# Reading a Strand-Pairing Interface, One Mutant at a Time

The target is the ASCH domain-containing protein from Bifidobacterium pseudolongum.

Target sequence: MRTTIIITAKIQDEFMELILEGRKKHEIREEPFNGAQAIRYVSSRDGRELGVYRIIDTFEIPRSRKESVIGISAIGAQQFHSLFPDRDDDDRQSLWIAQLGAATTVDELLSGK

Starting binder sequence: NDLTKSGLEMLGDWEEVEIFFTSGNLLIVIILTYDKKTRILTIIIIIYRDGKEIDRIKIEVQV

Structure prediction before any mutation:
């Protein structure tokens, strides 16, 4: 028996454009990806499906070290700090980073392609 | 209960989580969503055999 996990997440349309252009290659979240093999993006504006992208690898950092991942986030420092503001408990919190792979489909994921 | 706790832990703050179990000609799909306004966790279980849907179960849990 084989298990495949796909998570669905909202993304801002401008960040999706960075992914399509090949400029954004990492997803950064305040919660773990829980072994998911892919992320399905939907538009935060209207819920429109934007595509399914493989997750190649994931890693975790302390939230207090968030500046170390601003560059790979591709979203710019000002917007990054707006999304991930300083908190009193940053030393006890984490950020999870996923390296994004190619666009894919559910059928390809289930077939092992 | 244990199902609700496990579902909420897997879902976290994601919009949706889909879990696919494949074995031979069988495919089981579990779909988790949470509506923050109603505070209802929805669990949909779909069973396919040879690519055909043979069963579907919807469970709604007030959290």
């Amino acid at each position: 028996m084989r298990t495949t996990i796909i998570i669905t997440a909202k993304i801002q349309d401008e960040f999706m454009e960075l992914i399509l252009e090949g400029r954004k290659k990492h997803e950064i979240r305040e919660e773990p990806f829980n072994g998911a093999q892919a992320i399905r993006y939907v538009s935060s504006r209207d819920g429109r499906e934007l595509g399914v992208y493989r997750i190649i690898d994931t890693f975790e950092i302390p939230r207090s070290r968030k500046e170390s991942v601003i560059g790979i986030s591709a979203i710019g420092a000002q917007q990054f700090h707006s999304l991930f503001p300083d908190r009193d408990d940053d030393d006890r919190q984490s950020l999870w980073i996923a390296q994004l792979g190619a666009a894919t489909t559910v059928d390809e994921l289930l077939s092992g392609k | 209960n244990d199902l609700t706790k496990s579902g909420l832990e897997m879902l976290g703050d994601w919009e949706e989580v889909e879990i696919f179990f494949t074995s031979g000609n069988l495919l089981i799909v579990i779909i988790l969503t949470y509506d923050k306004k109603t505070r209802i966790l929805t669990i949909i279980i779909i069973i396919y055999r040879d690519g055909k849907e043979i069963d579907r179960i919807k469970i709604e849990v007030q959290v």

Nobody has made or tested any binder described here; structures and outcomes alike are computed, and every effect on binding is a prediction.

## 1. E16D and I19Y

Both substitutions fall in the binder's first strand. E16 pairs backbone to backbone with target T8, and also packs on T8 and hydrogen-bonds to it. I19 packs on target I5.

The mutant ranks far lower than the starting design, which remains the best design so far. D16 and Y19 keep their predecessors' listed contacts, but the pose shifts and binder V17 now packs on target I7. These contacts don't explain so large a drop, and the two substitutions can't be separated.

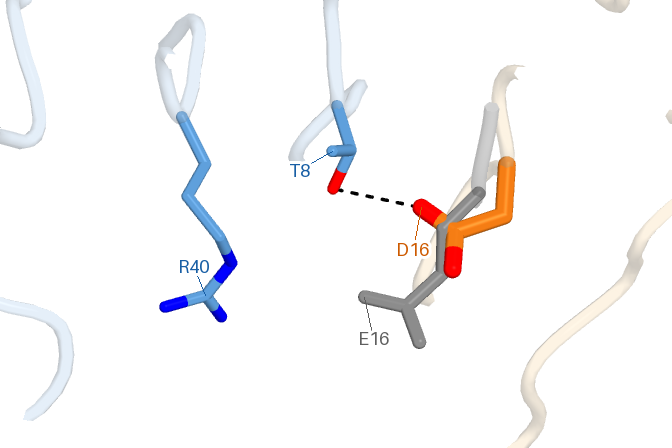
Close-up of E16D near target T8 and R40, with the old side chain in gray, the new one in orange and the target's residues in blue. In every panel, a dashed line is a polar contact in that particular model; the text goes by what most predictions agree on, which may be fewer bonds.

## 2. D13E and T22E

D13, in the loop before the strand, makes a backbone hydrogen bond to target E31 and packs on it, with two like charges close together. T22, late in the first strand, pairs with target R2 through its backbone, and its side chain hydrogen-bonds to R2's backbone.

Predicted affinity increases, and this mutant becomes the best design so far. E13 still packs on E31 but loses the backbone hydrogen bond. E22 keeps the pairing, forms a salt bridge with R2 and packs on target L110, a contact that binder L27 gives up. The longer side chain at 22 probably helps by reaching more of the target.

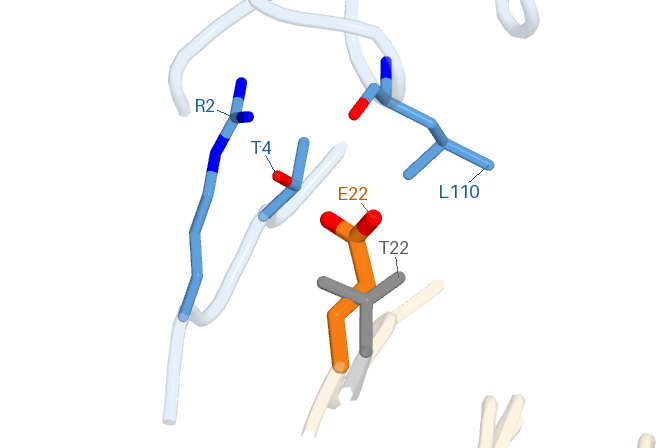
Close-up of T22E near target R2, T4 and L110.

## 3. E13Y and E22S

The same two positions change again. E13 packs on target E31; E22 combines backbone pairing with R2, a salt bridge to R2 and packing on L110.

The mutant comes out far behind in the prediction, so the best design so far stands. Y13 still packs on E31. S22 keeps the pairing and hydrogen-bonds to R2's backbone, but the salt bridge and the L110 contact are gone. A likely reason is that S is too short and uncharged to replace E, though Y13 may also contribute.

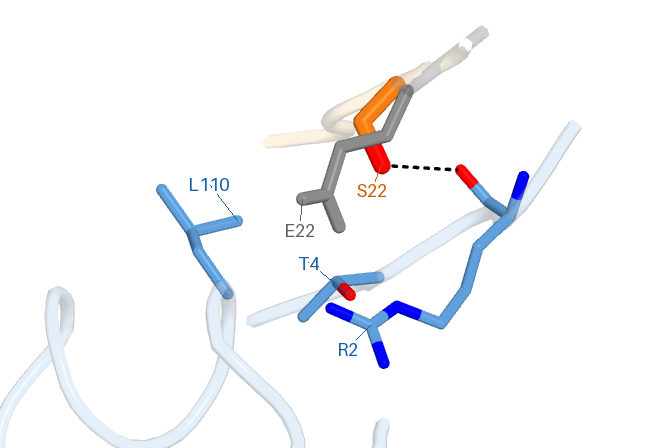
Close-up of E22S near target R2, T4 and L110.

## 4. G12K and E18D

G12, in the loop, sits near target E31 with hardly any contact. E18, in the first strand, pairs with target I6 through its backbone and forms a salt bridge with target R40.

This pair of substitutions is predicted to stabilize the complex, and the mutant becomes the best design so far. K12 packs on E31 and forms a salt bridge with it, while D18 keeps both of E18's contacts. Nearby, E13 gains packing and a salt bridge with target R29, E16 swaps its side-chain hydrogen bond with T8 for a salt bridge with R40, and W14 leaves E31. Placing a positive K beside a negative E is the likeliest benefit, but it isn't isolated.

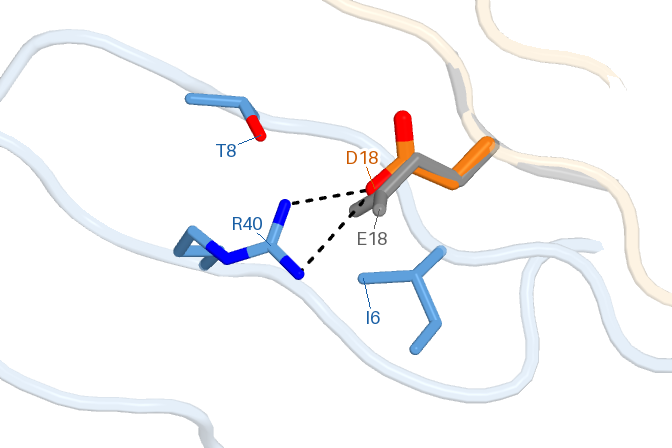
Close-up of E18D near target I6, T8 and R40.

## 5. S6K, E13G and W14Y

S6, in the first helix, has no steady contact with the target. E13 packs on target R29 and E31 and forms a salt bridge with R29. W14 packs on target I7, A9, R29 and F33, and its side chain hydrogen-bonds to P32's backbone.

The mutant ranks higher and becomes the best design so far. K6 still touches nothing steadily. G13 makes a backbone hydrogen bond to R29. Y14 loses F33 but keeps W14's other contacts, plausibly because Y is also aromatic and can hydrogen-bond. M10 trades packing on target N34 for a backbone hydrogen bond to it, K12 loses its salt bridge with E31, and E22 stops packing on R2. With gains and losses mixed, the contacts don't show which substitution matters most.

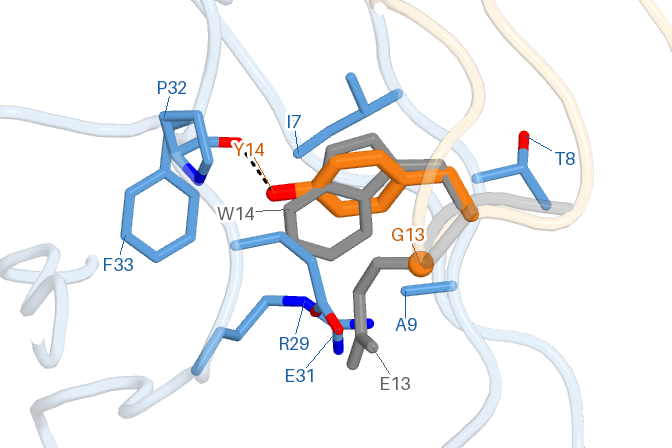
Close-up of W14Y and E13G near target I7, T8, A9, R29, E31, P32 and F33.

## 6. E15I, E16Y and F20I

All three lie in the first strand. E15 pairs with target T8 and packs on T8, A9 and K10. E16 pairs with T8, packs on it and forms a salt bridge with R40. F20 pairs with target T4 and packs on T4, I6, V106 and L110.

Together they are predicted to destabilize the complex severely, and the best design so far is unchanged. I15 loses A9, and Y16 replaces the salt bridge with packing and a hydrogen bond to R40. I20 keeps its pairing but packs only on L110. M10's hydrogen bond to N34 also disappears. I is smaller than F and probably covers less of this greasy patch, though the other two substitutions may share the blame.

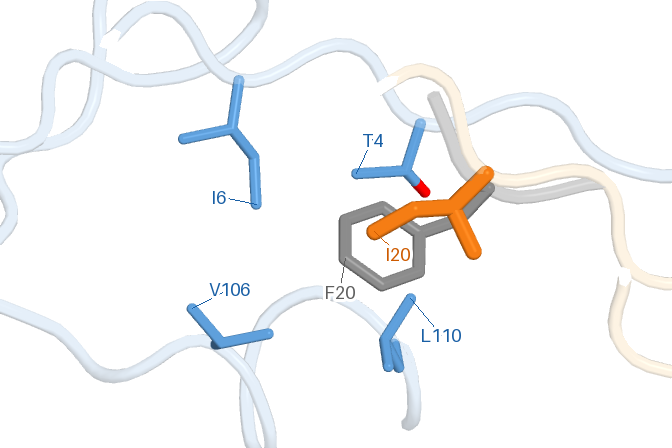
Close-up of F20I near target T4, I6, V106 and L110.

## 7. E16Q and E22Q

Each substitution removes a negative charge but keeps a similar size. E16 pairs with T8, packs on it and forms a salt bridge with R40; E22 pairs with R2 and packs on L110.

The prediction barely moves, and the best design so far is kept. Q16 loses only the salt bridge. Q22 holds its contacts and adds a side-chain hydrogen bond to L110's backbone, while Y14 stops packing on A9. The charge at 16 may be dispensable because D18 also offers R40 a negative partner.

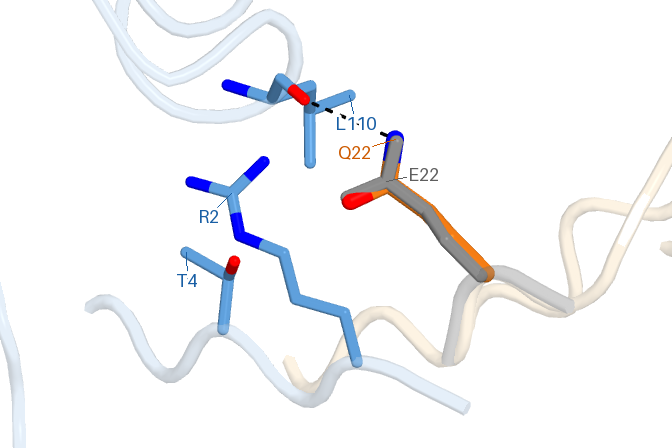
Close-up of E22Q near target R2, T4 and L110.

## 8. D2K, E16Q and Y34F

D2, in the first helix, and Y34, in the second strand, have no steady target contact. E16 again brings pairing and packing with T8 and the salt bridge with R40.

This mutant ranks level with the best design so far, which stays in place. K2 and F34 remain without steady contacts, and Q16 keeps everything except the salt bridge. Changes away from the interface would be expected to matter little, as here.

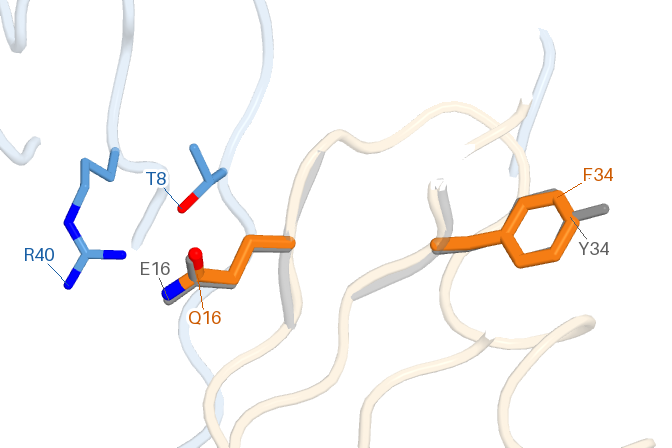
Close-up of E16Q and Y34F, with target T8 and R40 drawn.

## 9. N1D and E16Q

N1, at the binder's start, has no steady target contact. E16 has the same T8 and R40 contacts as before.

Predicted affinity is essentially unchanged, and the best design so far carries on. D1 touches nothing steadily, and Q16 retains its pairing and packing with T8 without the salt bridge. Q is close to E in size, which probably helps it keep its place.

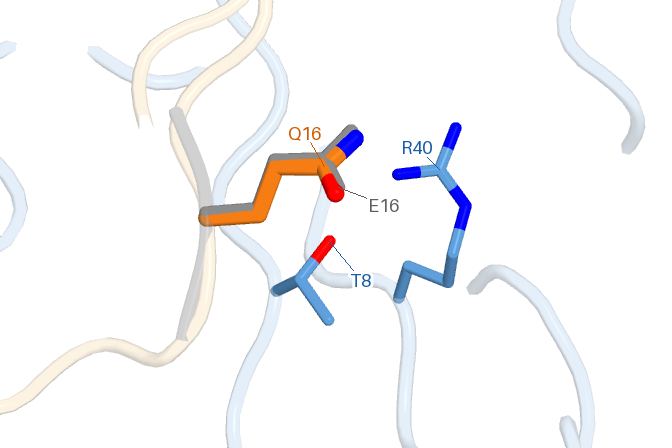
Close-up of E16Q near target T8 and R40.

## 10. V17R, I19H and E22F

V17 lies close to target I5, I6 and I7 but makes little contact. I19 packs on I5, and E22 pairs with R2 and packs on L110.

The mutant falls far behind in the prediction, leaving the best design so far as it was. Its predicted pose is too uncertain for new contacts to be read. One plausible cause is the charged R17 near greasy isoleucines, but three substitutions are tangled together here.

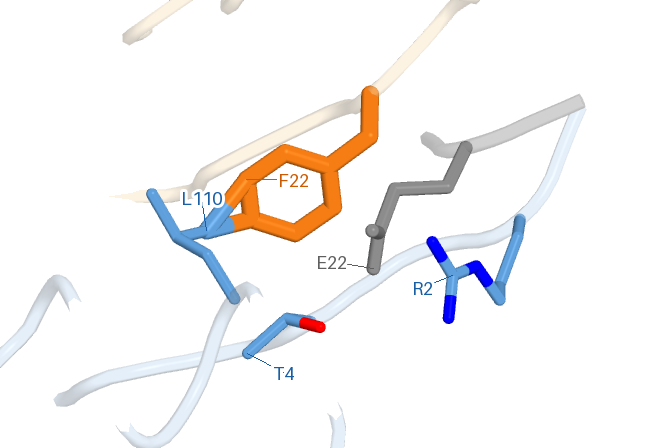
Close-up of E22F near target R2, T4 and L110.

## 11. E16Q and S23K

S23, near the end of the first strand, packs on target M1. E16 pairs with T8, packs on it and bridges to R40.

The two designs rank about equally, and the best design so far is retained. K23 still packs on M1, K12 packs on E31 again, and Q16 loses only its salt bridge. The small contact changes fit the flat result.

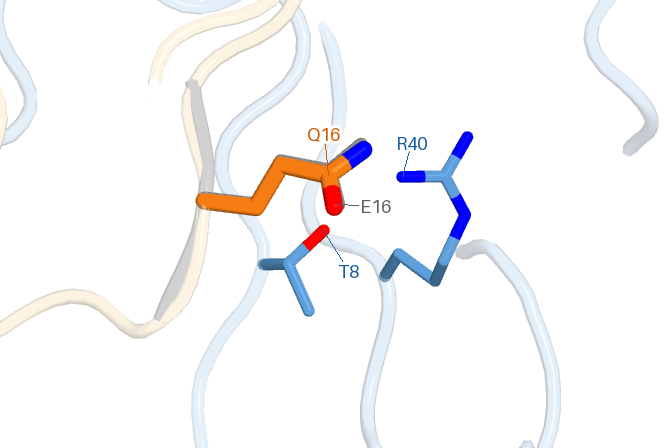
Close-up of E16Q near target T8 and R40.

## 12. E15K and E16P

These neighbors both pair with target T8. E15 also packs on T8, A9 and K10; E16 packs on T8 and forms the salt bridge with R40.

Predicted affinity decreases sharply, and the best design so far holds. No trustworthy pose emerges, so the new contacts are unknown. K15 would put a positive charge near the target's own K10, a likely penalty, while P generally fits poorly in a paired strand. Either could be responsible.

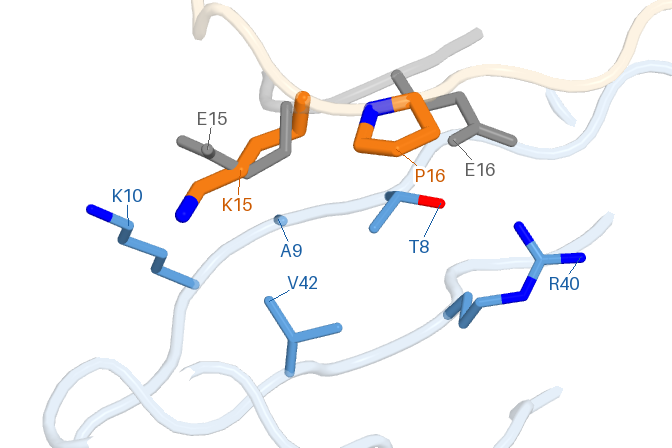
Close-up of E15K and E16P laid onto the earlier design's pose, near target T8, A9, K10, R40 and V42.

## 13. N1D, E16Q and D18E

N1 has no steady target contact. E16 pairs with T8, packs on it and bridges to R40, and D18 pairs with I6 and also bridges to R40.

There is no meaningful predicted change, so the best design so far remains. D1 makes no steady contact. Q16 loses its salt bridge but gains a hydrogen bond to T8, E18 keeps both of D18's contacts, and Y14 adds packing on P32. D and E carry the same charge, which probably makes them interchangeable at 18.

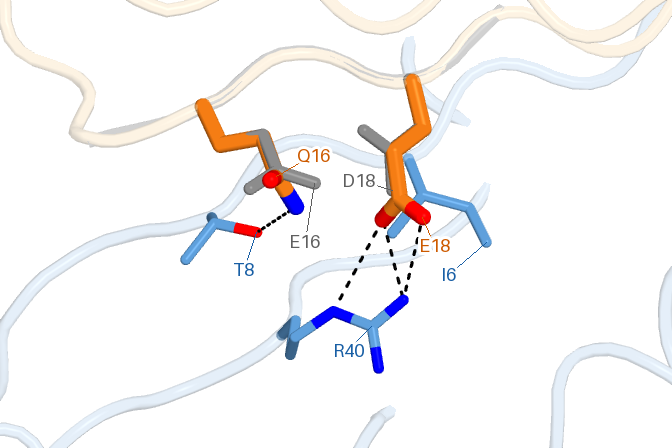
Close-up of E16Q and D18E near target I6, T8 and R40.

## 14. E16H, F20S and E22T

E16 contacts T8 and R40. F20 pairs with T4 and packs on T4, I6, V106 and L110. E22 pairs with R2 and packs on L110.

The mutant is predicted to destabilize the complex by a wide margin, and the best design so far persists. The pose is too uncertain to give contacts. S20, small and polar, is probably a poor substitute for F against the greasy patch, but the effects can't be divided.

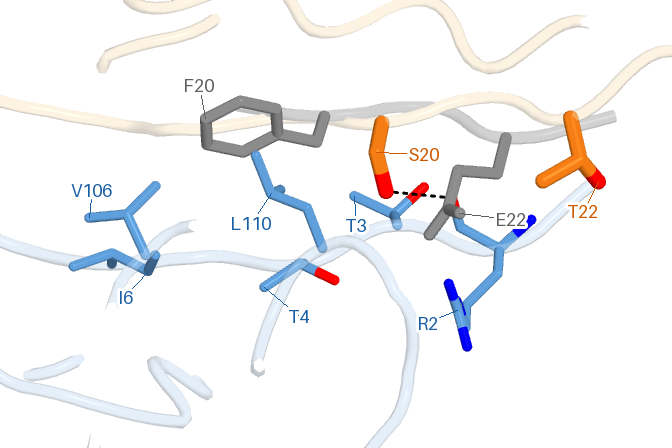
Close-up of F20S and E22T near target R2, T3, T4, I6, V106 and L110.

## 15. Y14R, D18E and E22Q

Y14 packs on I7, A9 and R29, and its side chain hydrogen-bonds to P32's backbone. D18 pairs with I6 and bridges to R40; E22 pairs with R2 and packs on L110.

This one ranks far lower, and the best design so far is not replaced. E18 keeps its contacts, and Q22 keeps its own while adding hydrogen bonds to R2 and to L110's backbone. R14 has no steady contact, and the backbone hydrogen bonds of M10 to N34, G13 to R29 and E15 to T8 vanish. D18E and E22Q each appear in mutants that held level, so suspicion falls on R14, whose positive charge probably suits a site beside R29 badly.

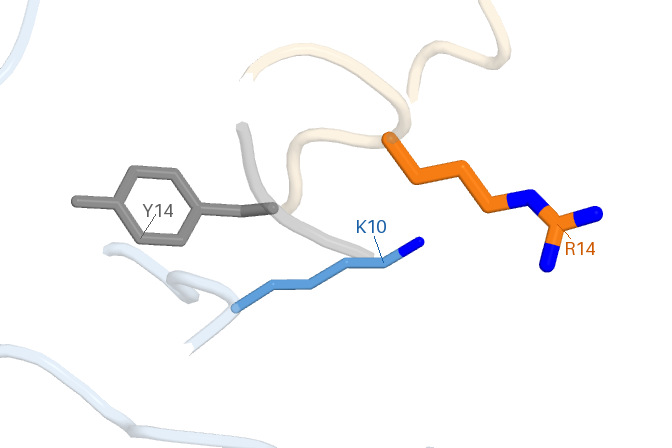
Close-up of Y14R, with the old binder laid onto the new pose and target K10 drawn.

## 16. E16Y and F20P

E16 pairs with T8, packs on it and bridges to R40. F20 pairs with T4 and packs on T4, I6, V106 and L110.

The mutant comes out far behind, and the best design so far survives. Again, no dependable pose is available. P20 lacks F's large aromatic ring, a probable loss at the greasy patch, though Y16 may add to the damage.

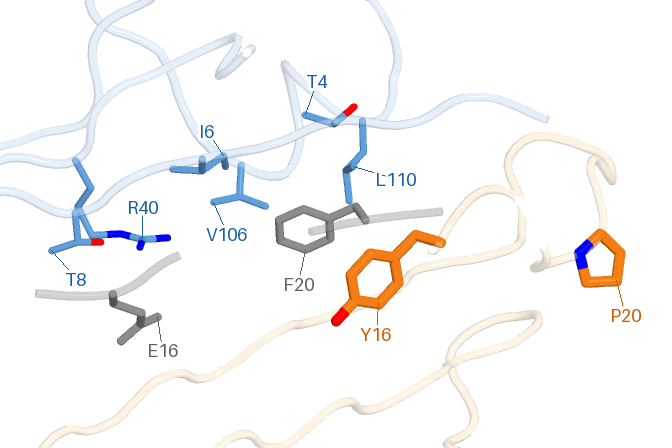
Close-up of F20P and E16Y laid onto the earlier design's pose, near target T4, I6, T8, R40, V106 and L110.

## 17. E16Q and K52V

K52, in the fourth strand, has no steady target contact. E16 has its usual pairing and packing with T8 and its salt bridge with R40.

The prediction is a near tie, and the best design so far is kept. V52 also makes no steady contact, and Q16 gives up only the salt bridge. Q's similar size again offers a plausible reason.

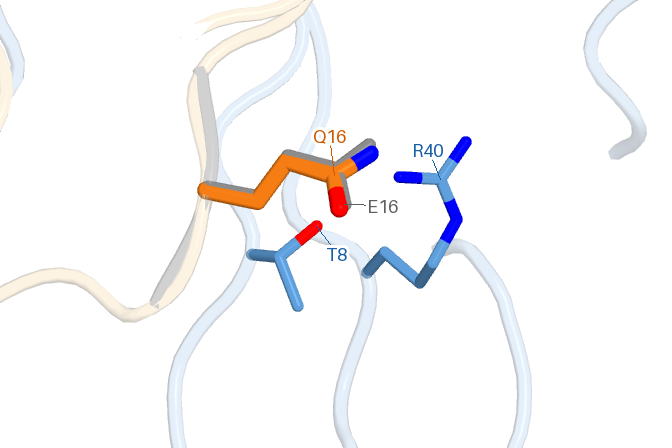
Close-up of E16Q near target T8 and R40.

## 18. E15Y and E22K

E15 pairs with T8 and packs on T8, A9 and K10. E22 pairs with R2 and packs on L110.

Predicted affinity drops heavily, and the best design so far stays. Y15 keeps the pairing but loses A9; K22 keeps its pairing but loses L110. M10's hydrogen bond to N34 and Y14's packing on A9 go too. K22 places a positive charge near R2, a likely problem, but Y15 can't be cleared.

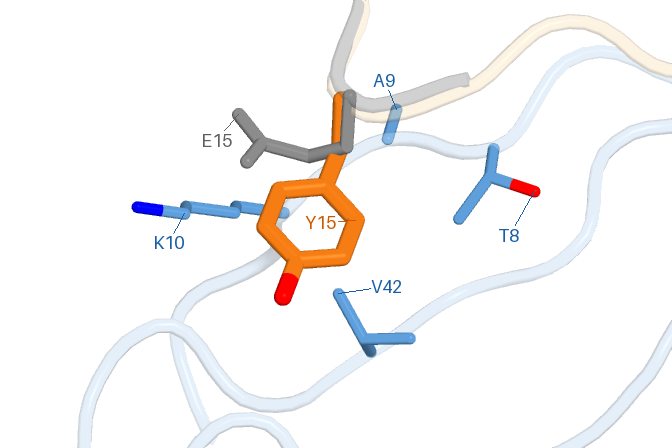
Close-up of E15Y near target T8, A9, K10 and V42.

## 19. G13N, D18I and E22Y

G13 makes a backbone hydrogen bond to R29. D18 pairs with I6 and bridges to R40, and E22 pairs with R2 and packs on L110.

The mutant ranks far lower, and the best design so far is unchanged. N13 keeps its backbone bond and adds a hydrogen bond and packing with E31. I18 keeps its pairing but, being uncharged, loses the salt bridge. Y22 loses both former contacts, leaving a side-chain hydrogen bond to L110's backbone. Elsewhere, M10 swaps its N34 hydrogen bond for packing, E16 gains a hydrogen bond to T8, F20 trades V106 for L109, and S23 leaves M1. Losing the negative charge at 18 probably hurts, but it isn't tested alone.

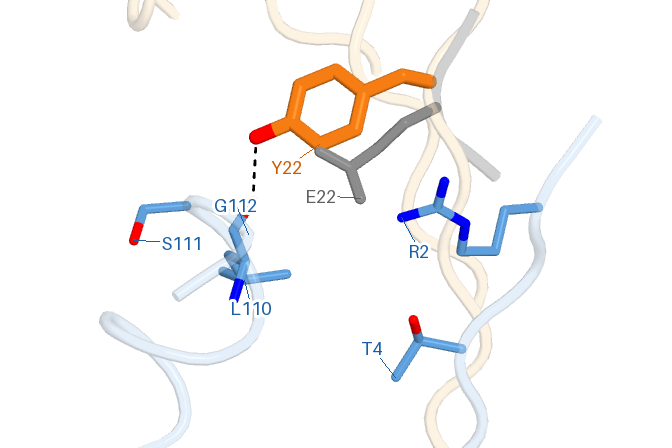
Close-up of E22Y near target R2, T4, L110, S111 and G112.

## The overall best design

The mutant from section 5 is the overall best, and it ranks far higher than the starting design. Relative to that start, it carries S6K, G12K, D13G, W14Y, E18D and T22E.

Final binder sequence: NDLTKKGLEMLKGYEEVDIFFESGNLLIVIILTYDKKTRILTIIIIIYRDGKEIDRIKIEVQV

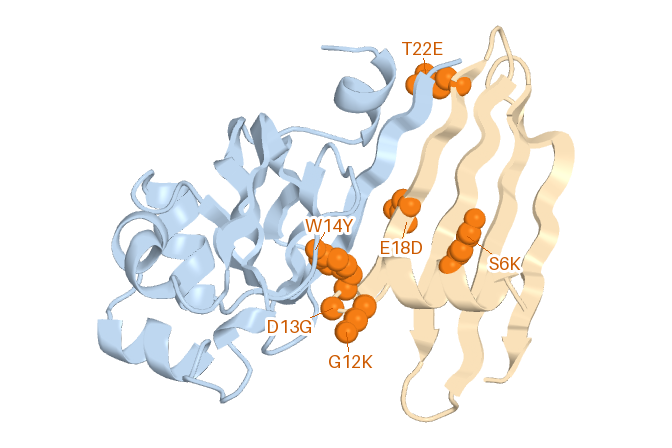
The whole final complex, with the target in pale blue, the binder in pale orange and the side chains that differ from the start as orange spheres.

## What this target wants from a binder

The predictions favor a first strand that pairs with target R2, T4, I6 and T8. At 20, they favor a large aromatic F against T4, I6, V106 and L110; I, S and P all accompany large drops, though never alone. At 19, I is the safer choice beside I5, since Y and H both appear in poor mutants.

Position 15 favors E near K10: I, K and Y each coincide with a heavy loss, always in company. Position 18 favors a negative charge facing R40, with D and E about equal. Position 16 tolerates Q as well as E, while D, Y, H and P appear only in poor combinations. Position 22 favors E or Q, long enough to pack on L110; S, T, F, K and Y look less promising, again without isolated tests.

In the loop, 14 favors an aromatic residue that can also hydrogen-bond, and R there is best avoided. G is the best choice seen at 13, and K at 12 can complement E31, though neither benefit is isolated. Positions without steady contacts, such as 1, 2, 34 and 52, appear free to vary, at least for the substitutions seen here.